The target is a gamma-glutamylcyclotransferase family protein from Eubacteriales, possibly a single domain of it: MKGKQRLYIAYGSNLNLEQMAFRCPTAKVVGKSELKDYELLFRGGRRGAVATVEPKAGSTVPILVWEIQKKDEALLDLYEGYPNFYDKQMLEIELDGKIVPAMVYVMTPGHSFGIPS
The binder is an antibody Fv, and its starting VH and VL are: VH: QVQLVQSGAEVKKPGSSVKVSCKASGGTFGSYAVSWVRQAPGQGLEWMGWILVDYDVANYAQKFQGRVIITADESSNTAYMELNSLKSEDTAVYYCAKISNSSEYVEVGDNDFFLSIWGQGTMVTVSS VL: DIVLTQTPLSLPVSLGDQASISCRSSQSHLKLRILIFPHWYLQKPGQSPKLLIYKDSERESGVPDRFSGSGSGTDFTLKISRVEAEDLGVYFCSQLGRGLRFTFGAGTKLELK

Modelled complex:
Amino acid sequence: MKGKQRLYIAYGSNLNLEQMAFRCPTAKVVGKSELKDYELLFRGGRRGAVATVEPKAGSTVPILVWEIQKKDEALLDLYEGYPNFYDKQMLEIELDGKIVPAMVYVMTPGHSFGIPS
Amino acid sequence: QVQLVQSGAEVKKPGSSVKVSCKASGGTFGSYAVSWVRQAPGQGLEWMGWILVDYDVANYAQKFQGRVIITADESSNTAYMELNSLKSEDTAVYYCAKISNSSEYVEVGDNDFFLSIWGQGTMVTVSS
Amino acid sequence: DIVLTQTPLSLPVSLGDQASISCRSSQSHLKLRILIFPHWYLQKPGQSPKLLIYKDSERESGVPDRFSGSGSGTDFTLKISRVEAEDLGVYFCSQLGRGLRFTFGAGTKLELK
């Protein structure tokens, strides 16, 4: 099975390589980068806070960029609770001196600010 | 309440194919996934694959890769499993099952996935 | 892929006995603390399997509290505090593997002595 490849942005606890290899065995690491003018926050529901990113001028978030197939994205959508818990955005990031589009999960509105559990 | 109703028993010759249907009754599959599991007589459960209906994306167990095709028709609320090049060792009861996510029970995303609702099973007998 | 080893393969009991069924995984999932848990299914004679336990120790709706799941690392246990006639059948443990793949143990037949 082969679909068109897409770049995926991992941040926070999703930087765990073992977890990503478990969820999406066909995904490949492309490289490290940063998400400029974003900050890492923790928000969530009743059982604790999980990571998200929100715009904030002057801040950066360390990221890991993955190359994923359509099948990998479908699996990620299940694990991330898309579209109810996380939504998807396409952002431009710098990778190896080039500006490229990449997909990122961003928590849907209305979740409380919290502390990582 | 959702029930999964499968097509009736089939007797097949080696080298032929079988296509088993699985229809959700009293509801829909939801937006998640349908899994297929088989059980040879007197044996355990063997996972064959699943389909993510909304994505039209299927994944197969390595053992069945190249012989199994799992599809779905959203308009009829029905999933299908087709097994080709049948052998006598394919004689089994074939089950469909709905994959549920634990987040459907709890608001926050500790995701666990399990086979929550099973069809009644379809006996497929392969004999010469 | 993950191999699940159930013991015993056959468990003769009298009604009212406590029963204990073991499942050992070839791989630990503790490092994936939010993702992967063992599951338990019961298949009664002539019926489809039914989910008993998910998310380590959570009982599915309608499952009596005499069923309890526990374990850590690679070792998991299903206990029945007082076996009833309706509990007879084959118990399967299951675990998610890579890419949302399912694996089942070989089963444990709970049967009358």

Residues are counted straight along each chain as shown, not in an antibody numbering scheme. Every structure and every verdict below comes from computation; nobody has measured whether any of these designs binds.

The site centers on a target helix running through K70, K71, E73, A74, L75, D77, L78 and Y79. A second helix contributes E18, Q19 and F22, and a strand-and-loop patch around R47 and V50 sits at the edge. In the starting model, VH covered the first helix: W50 on L75, L52 on A74 and L78, Y55 on A74 and D77, V57 and N59 on the lysines, and F113 on L78 and Y79. N111 hydrogen-bonded to the backbone of Y79, and E107 formed a salt bridge with R46. VL worked mostly around F22, through L32, I36, R98 and G99, while L100 reached L75. At each step, mutations were made to the best design so far, which I'll call the reference.

The first step combined VH N59->W with VL G97->W, and the result is expected to be a weaker binder, so the reference stayed put. N59, in CDR-H2, had hydrogen-bonded to target K71; G97, in CDR-L3, had only grazed F22. Neither tryptophan could be placed reliably in the model. A likely reason is bulk, since both replaced much smaller residues, but the pair can't be separated.

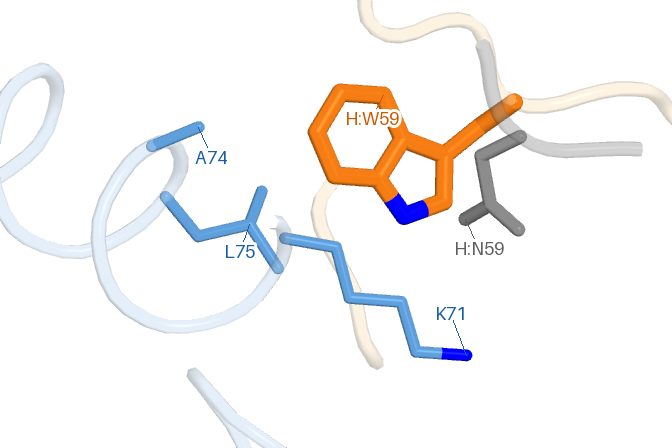
VH N59->W near target K71, A74 and L75, with the old side chain in gray, the new one in orange and the target's residues in blue. Dashes in these pictures mark polar contacts in a single prediction; the description keeps to bonds found in a majority of the models.

Next came VH V57->W together with VH N59->Q. This version is predicted to bind worse, and the reference was kept. W57 spread over M1, K71, A74 and L75, where V57 had touched K70 and K71. Q59, however, had no lasting contact, so the hydrogen bond to K71 was gone. That lost polar contact may have outweighed the extra surface, even with VH N101 now hydrogen-bonding to the backbone of L78.

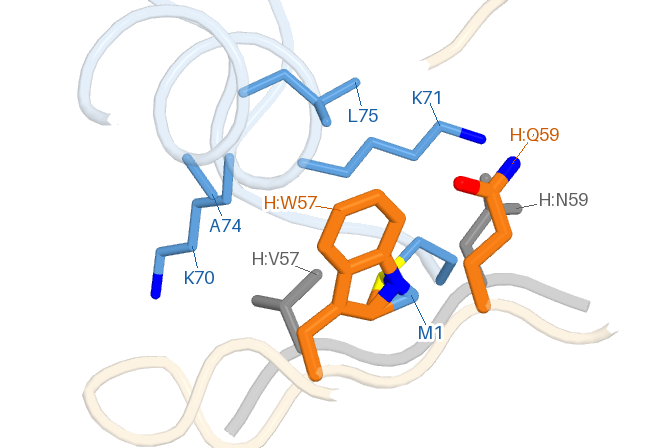
VH V57->W and N59->Q near target M1, K70, K71, A74 and L75.

The third step paired VH V108->A with VL G99->P, and the model makes it less likely to bind; the reference did not change. V108, in CDR-H3, had no steady contact to lose. G99, in CDR-L3, shared a backbone-to-backbone hydrogen bond with F22. Proline is stiffer and has no backbone N–H, so it may not suit that spot, though neither new residue was placed confidently.

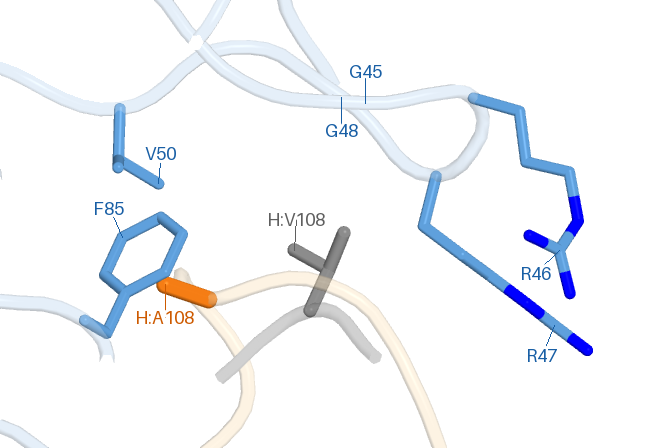
VH V108->A near target G45, R46, R47, G48, V50 and F85.

VH Y55->L and VH V108->E were tried together, and predicted affinity was about level with the reference, which was retained. L55 still touched A74 and gained E73, but it could not replace tyrosine's hydrogen bond to D77. E108 picked up S13. The whole pose shifted, with A33 reaching L78, V57 reaching A74, and N111 losing its hydrogen bond to Y79's backbone. Gains and losses may simply have balanced.

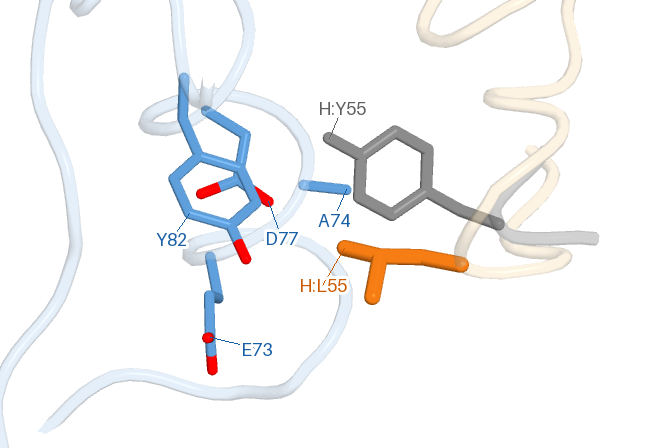
VH Y55->L near target E73, A74, D77 and Y82.

With VH Y32->A plus VL L100->F, the model saw no real difference in binding, and the reference carried on unchanged. Y32, in CDR-H1, had rested on L78, and the small alanine let go of it. In CDR-L3, F100 kept L75 and added L78 and Y79. The larger aromatic ring may have made up for the missing tyrosine.

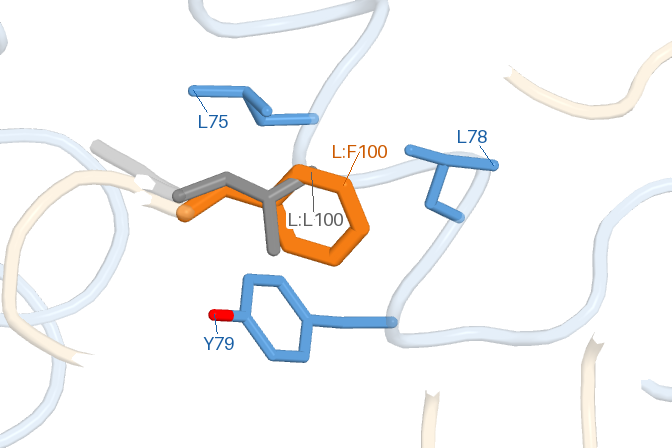
VL L100->F near target L75, L78 and Y79.

VH F113->Y and VL L32->F followed, and the pair is expected to bind about as well as the reference, so it was not adopted. Y113, in CDR-H3, held on to L78 and hydrogen-bonded to its backbone, but no longer covered Y79. F32, in CDR-L1, moved from F22 to E18 and Q19. The pose shifted too: VL L100 took up L78 and Y79 while N111 came off Y79. It looks like an exchange of contacts more than a gain.

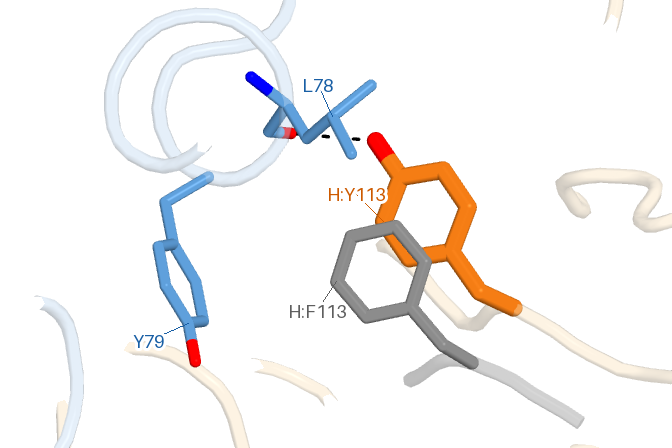
VH F113->Y near target L78 and Y79.

The seventh step joined VH Y32->N to VL K31->V. Predicted affinity again stayed close to the reference, which was kept. N32 lost L78, as alanine had at the same position. V31, in CDR-L1, settled against F22, where K31 had only skimmed N16 and E18; a greasy side chain suits a phenylalanine. Elsewhere, VH E107 touched R47 and VL R98 hydrogen-bonded to the backbone of A21.

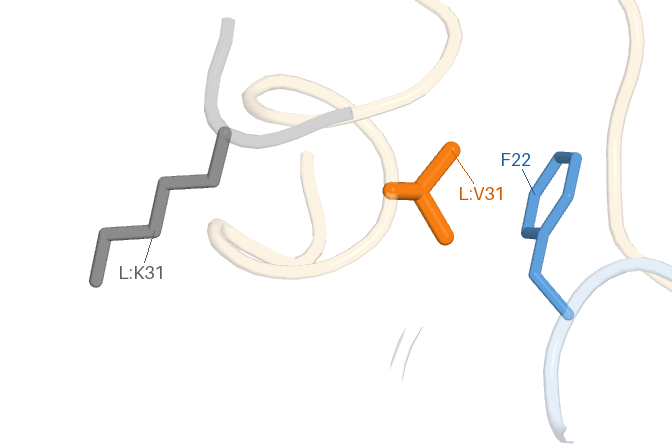
VL K31->V near target F22, with the old binder laid onto the new pose.

VH L52->I was then combined with VL L35->Y, and this design is predicted to bind better than the reference, so it became the new one. I52, in CDR-H2, kept A74 and L78 and added L75. Y35 had no steady contact with the target, just like L35. Nearby, the unchanged Y55 now also touched K70 and E73 and hydrogen-bonded to K88 as well as D77. A better fit of the branched isoleucine on the helix is a plausible cause, but L52->I was never tested alone.

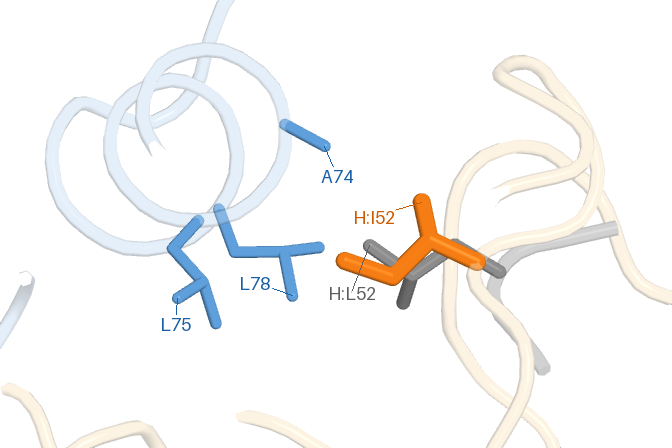
VH L52->I near target A74, L75 and L78.

Against that new reference, VH S31->L and VH Y55->G were made together. The model calls the result a weaker binder, and the reference stood. L31 added only a light touch on N84 to the one on L78. G55 gave up nearly everything Y55 had held: K70, E73, A74, and the hydrogen bonds to D77 and K88. Glycine has no side chain to reach them. A new salt bridge from VL R33 to E18 apparently didn't compensate.

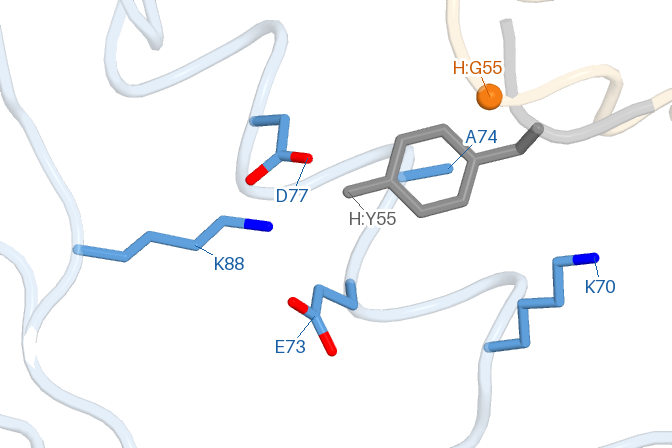
VH Y55->G near target K70, E73, A74, D77 and K88.

Then VH I52->L went in alongside VH Y55->R, and predicted affinity was lower, leaving the reference as it was. L52 lost L75, undoing the contact gained with isoleucine. R55 kept A74 and made a salt bridge with D77, but lost K70 and E73 and sat near K88, where two positive charges repel. That clash may have cost more than the salt bridge gave, although the step back to leucine could share the blame.

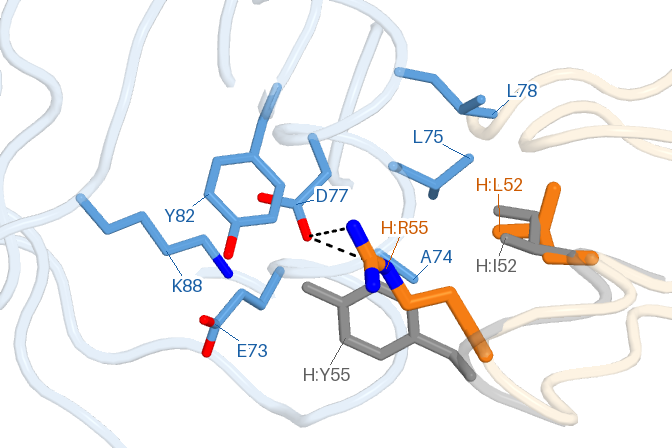
VH Y55->R and I52->L near target E73, A74, L75, D77, L78, Y82 and K88.

VH S31->N was paired with VL R98->K, and the design is predicted to bind much as the reference does; it was not carried forward. N31 brushed L78 just as S31 had. K98, in CDR-L3, stayed on F22 but let go of P25, and the pose shifted. Since lysine keeps the positive charge and a long chain, a small effect is not surprising.

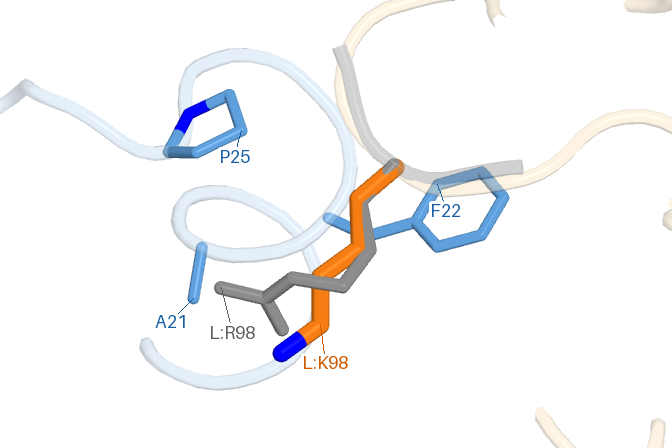
VL R98->K near target A21, F22 and P25.

Another step put VH Y55->L with VL L30->I. This one is predicted to be a far weaker binder, so the reference remained. L30 had no steady target contact before or after the change. L55 kept only A74, losing K70, E73 and the hydrogen bonds to D77 and K88. The same leucine had looked neutral earlier, in other company, when Y55 held fewer contacts. With more now depending on the tyrosine, a purely greasy replacement probably cost more.

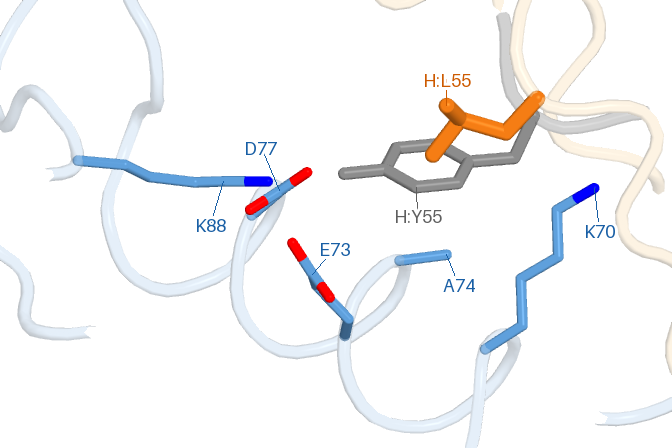
VH Y55->L near target K70, E73, A74, D77 and K88.

VL L30->F and VL Y35->F were made together, and the model expects binding on a par with the reference, which was kept. Neither position, both in CDR-L1, had a steady target contact before or after, which fits the flat result. It also suggests that the hydroxyl of Y35 matters little.

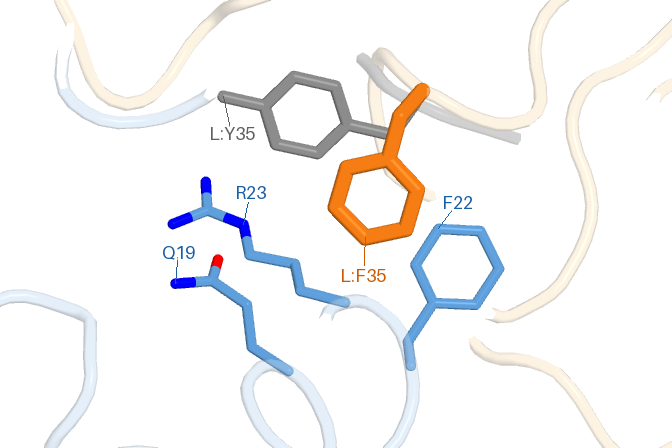
VL Y35->F near target Q19, F22 and R23.

VH N111->P and VH F113->L came next, and this version is more likely to bind, by the model, so it replaced the reference. P111 gave up N111's hydrogen bond to the backbone of Y79 but still touched Y79 and added R23. L113 kept both L78 and Y79. In addition, A33 reached L78 and N101 hydrogen-bonded to Y79's backbone, while VL L32 came off F22. Perhaps the stiffer proline helped shape the loop, but the two mutations were not separated.

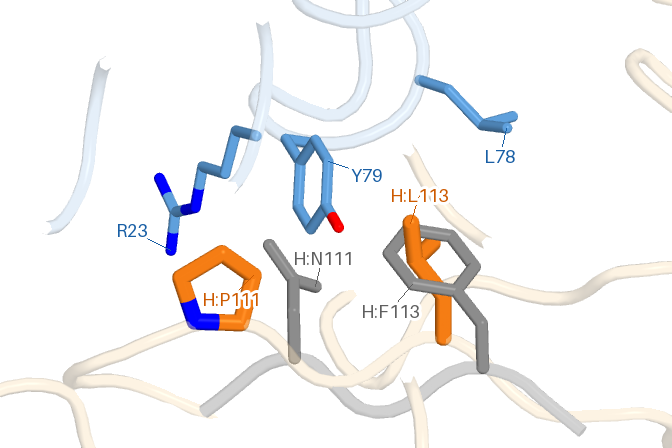
VH N111->P and F113->L near target R23, L78 and Y79.

On this updated reference, VH V108->F was combined with VL I34->V. Predicted affinity hardly moved, and the reference held. F108 only grazed R47, G48 and V50, where V108 had sat firmly on R47 and V50. V34 kept all of I34's contacts with E18, Q19 and F22, as might be expected from so similar a side chain.

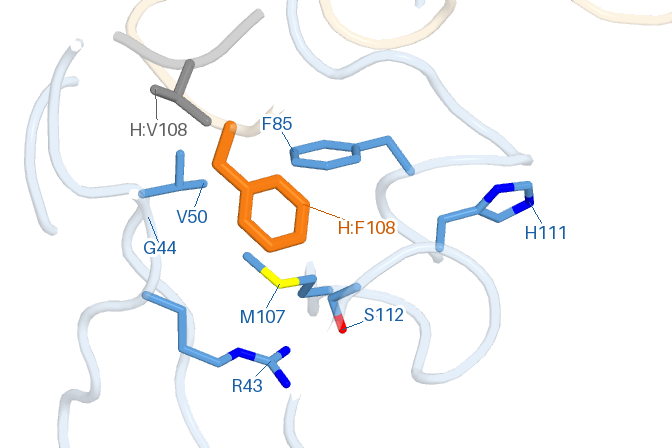
VH V108->F near target R43, G44, V50, F85, M107, H111 and S112.

VH I99->G was tried with VH L113->M, and the pair is predicted to bind far worse, so it was dropped. I99 had not touched the target, but glycine may have loosened CDR-H3. M113 only skimmed L78 and lost Y79. The pose shifted, and the contacts from A33 to L78, I52 to L75 and N101 to L78's backbone all disappeared. Which mutation did the damage can't be told.

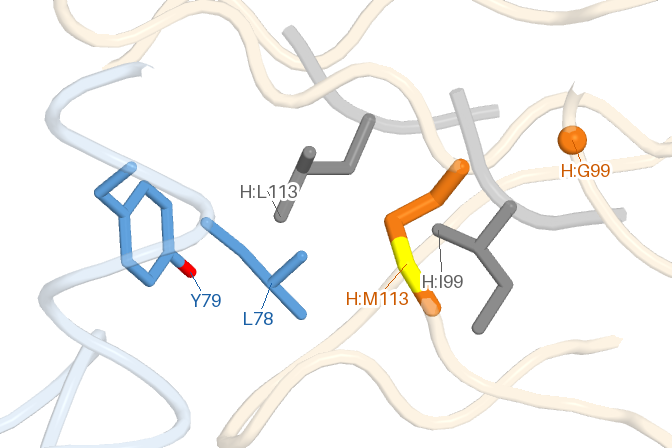
VH L113->M and I99->G near target L78 and Y79.

The overall best is therefore the design with VH L52->I, N111->P and F113->L and VL L35->Y, which is predicted to be a far stronger binder than the start: VH: QVQLVQSGAEVKKPGSSVKVSCKASGGTFGSYAVSWVRQAPGQGLEWMGWIIVDYDVANYAQKFQGRVIITADESSNTAYMELNSLKSEDTAVYYCAKISNSSEYVEVGDPDLFLSIWGQGTMVTVSS VL: DIVLTQTPLSLPVSLGDQASISCRSSQSHLKLRIYIFPHWYLQKPGQSPKLLIYKDSERESGVPDRFSGSGSGTDFTLKISRVEAEDLGVYFCSQLGRGLRFTFGAGTKLELK

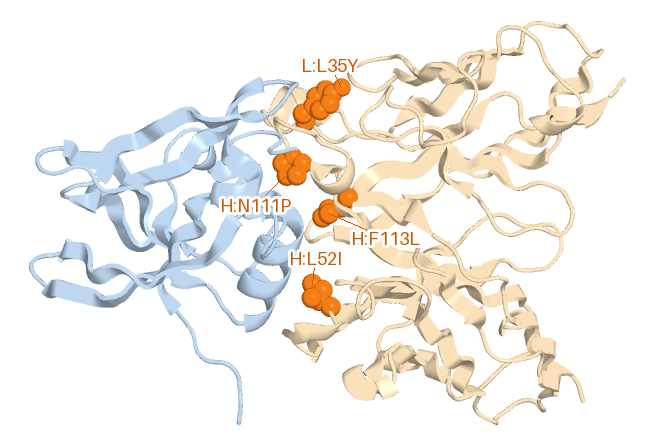
The whole final complex, with the target in pale blue, the binder in pale orange and the side chains that differ from the start as orange spheres.

So what does this target want? The predictions favor a VH that lays greasy side chains along the A74–Y79 helix: W50 and I52 on its L75 side, L113 over L78 and Y79. Isoleucine at 52 looks better than leucine, though it was always tested with a partner. Position 55 gives the clearest lesson. It wants a tyrosine, which can cover the helix and also hydrogen-bond to D77 and K88; in the improved design, leucine, glycine and arginine all came out worse.

In CDR-H3, proline at 111 and leucine at 113 are favored as a pair. I'd avoid methionine at 113 combined with glycine at 99. At 57 and 59, tryptophan came out badly, but only in combinations, so treat that as a caution. VH 32 seems free to vary, since losing its tyrosine changed little.

On the VL side, the aim is to surround F22: greasy residues at 34 and 36, a long positively charged one at 98, and glycine at 99, where proline is best avoided. Position 100 accepts leucine or phenylalanine. Residues that never touch the target, such as VL 30, look like poor places to seek gains.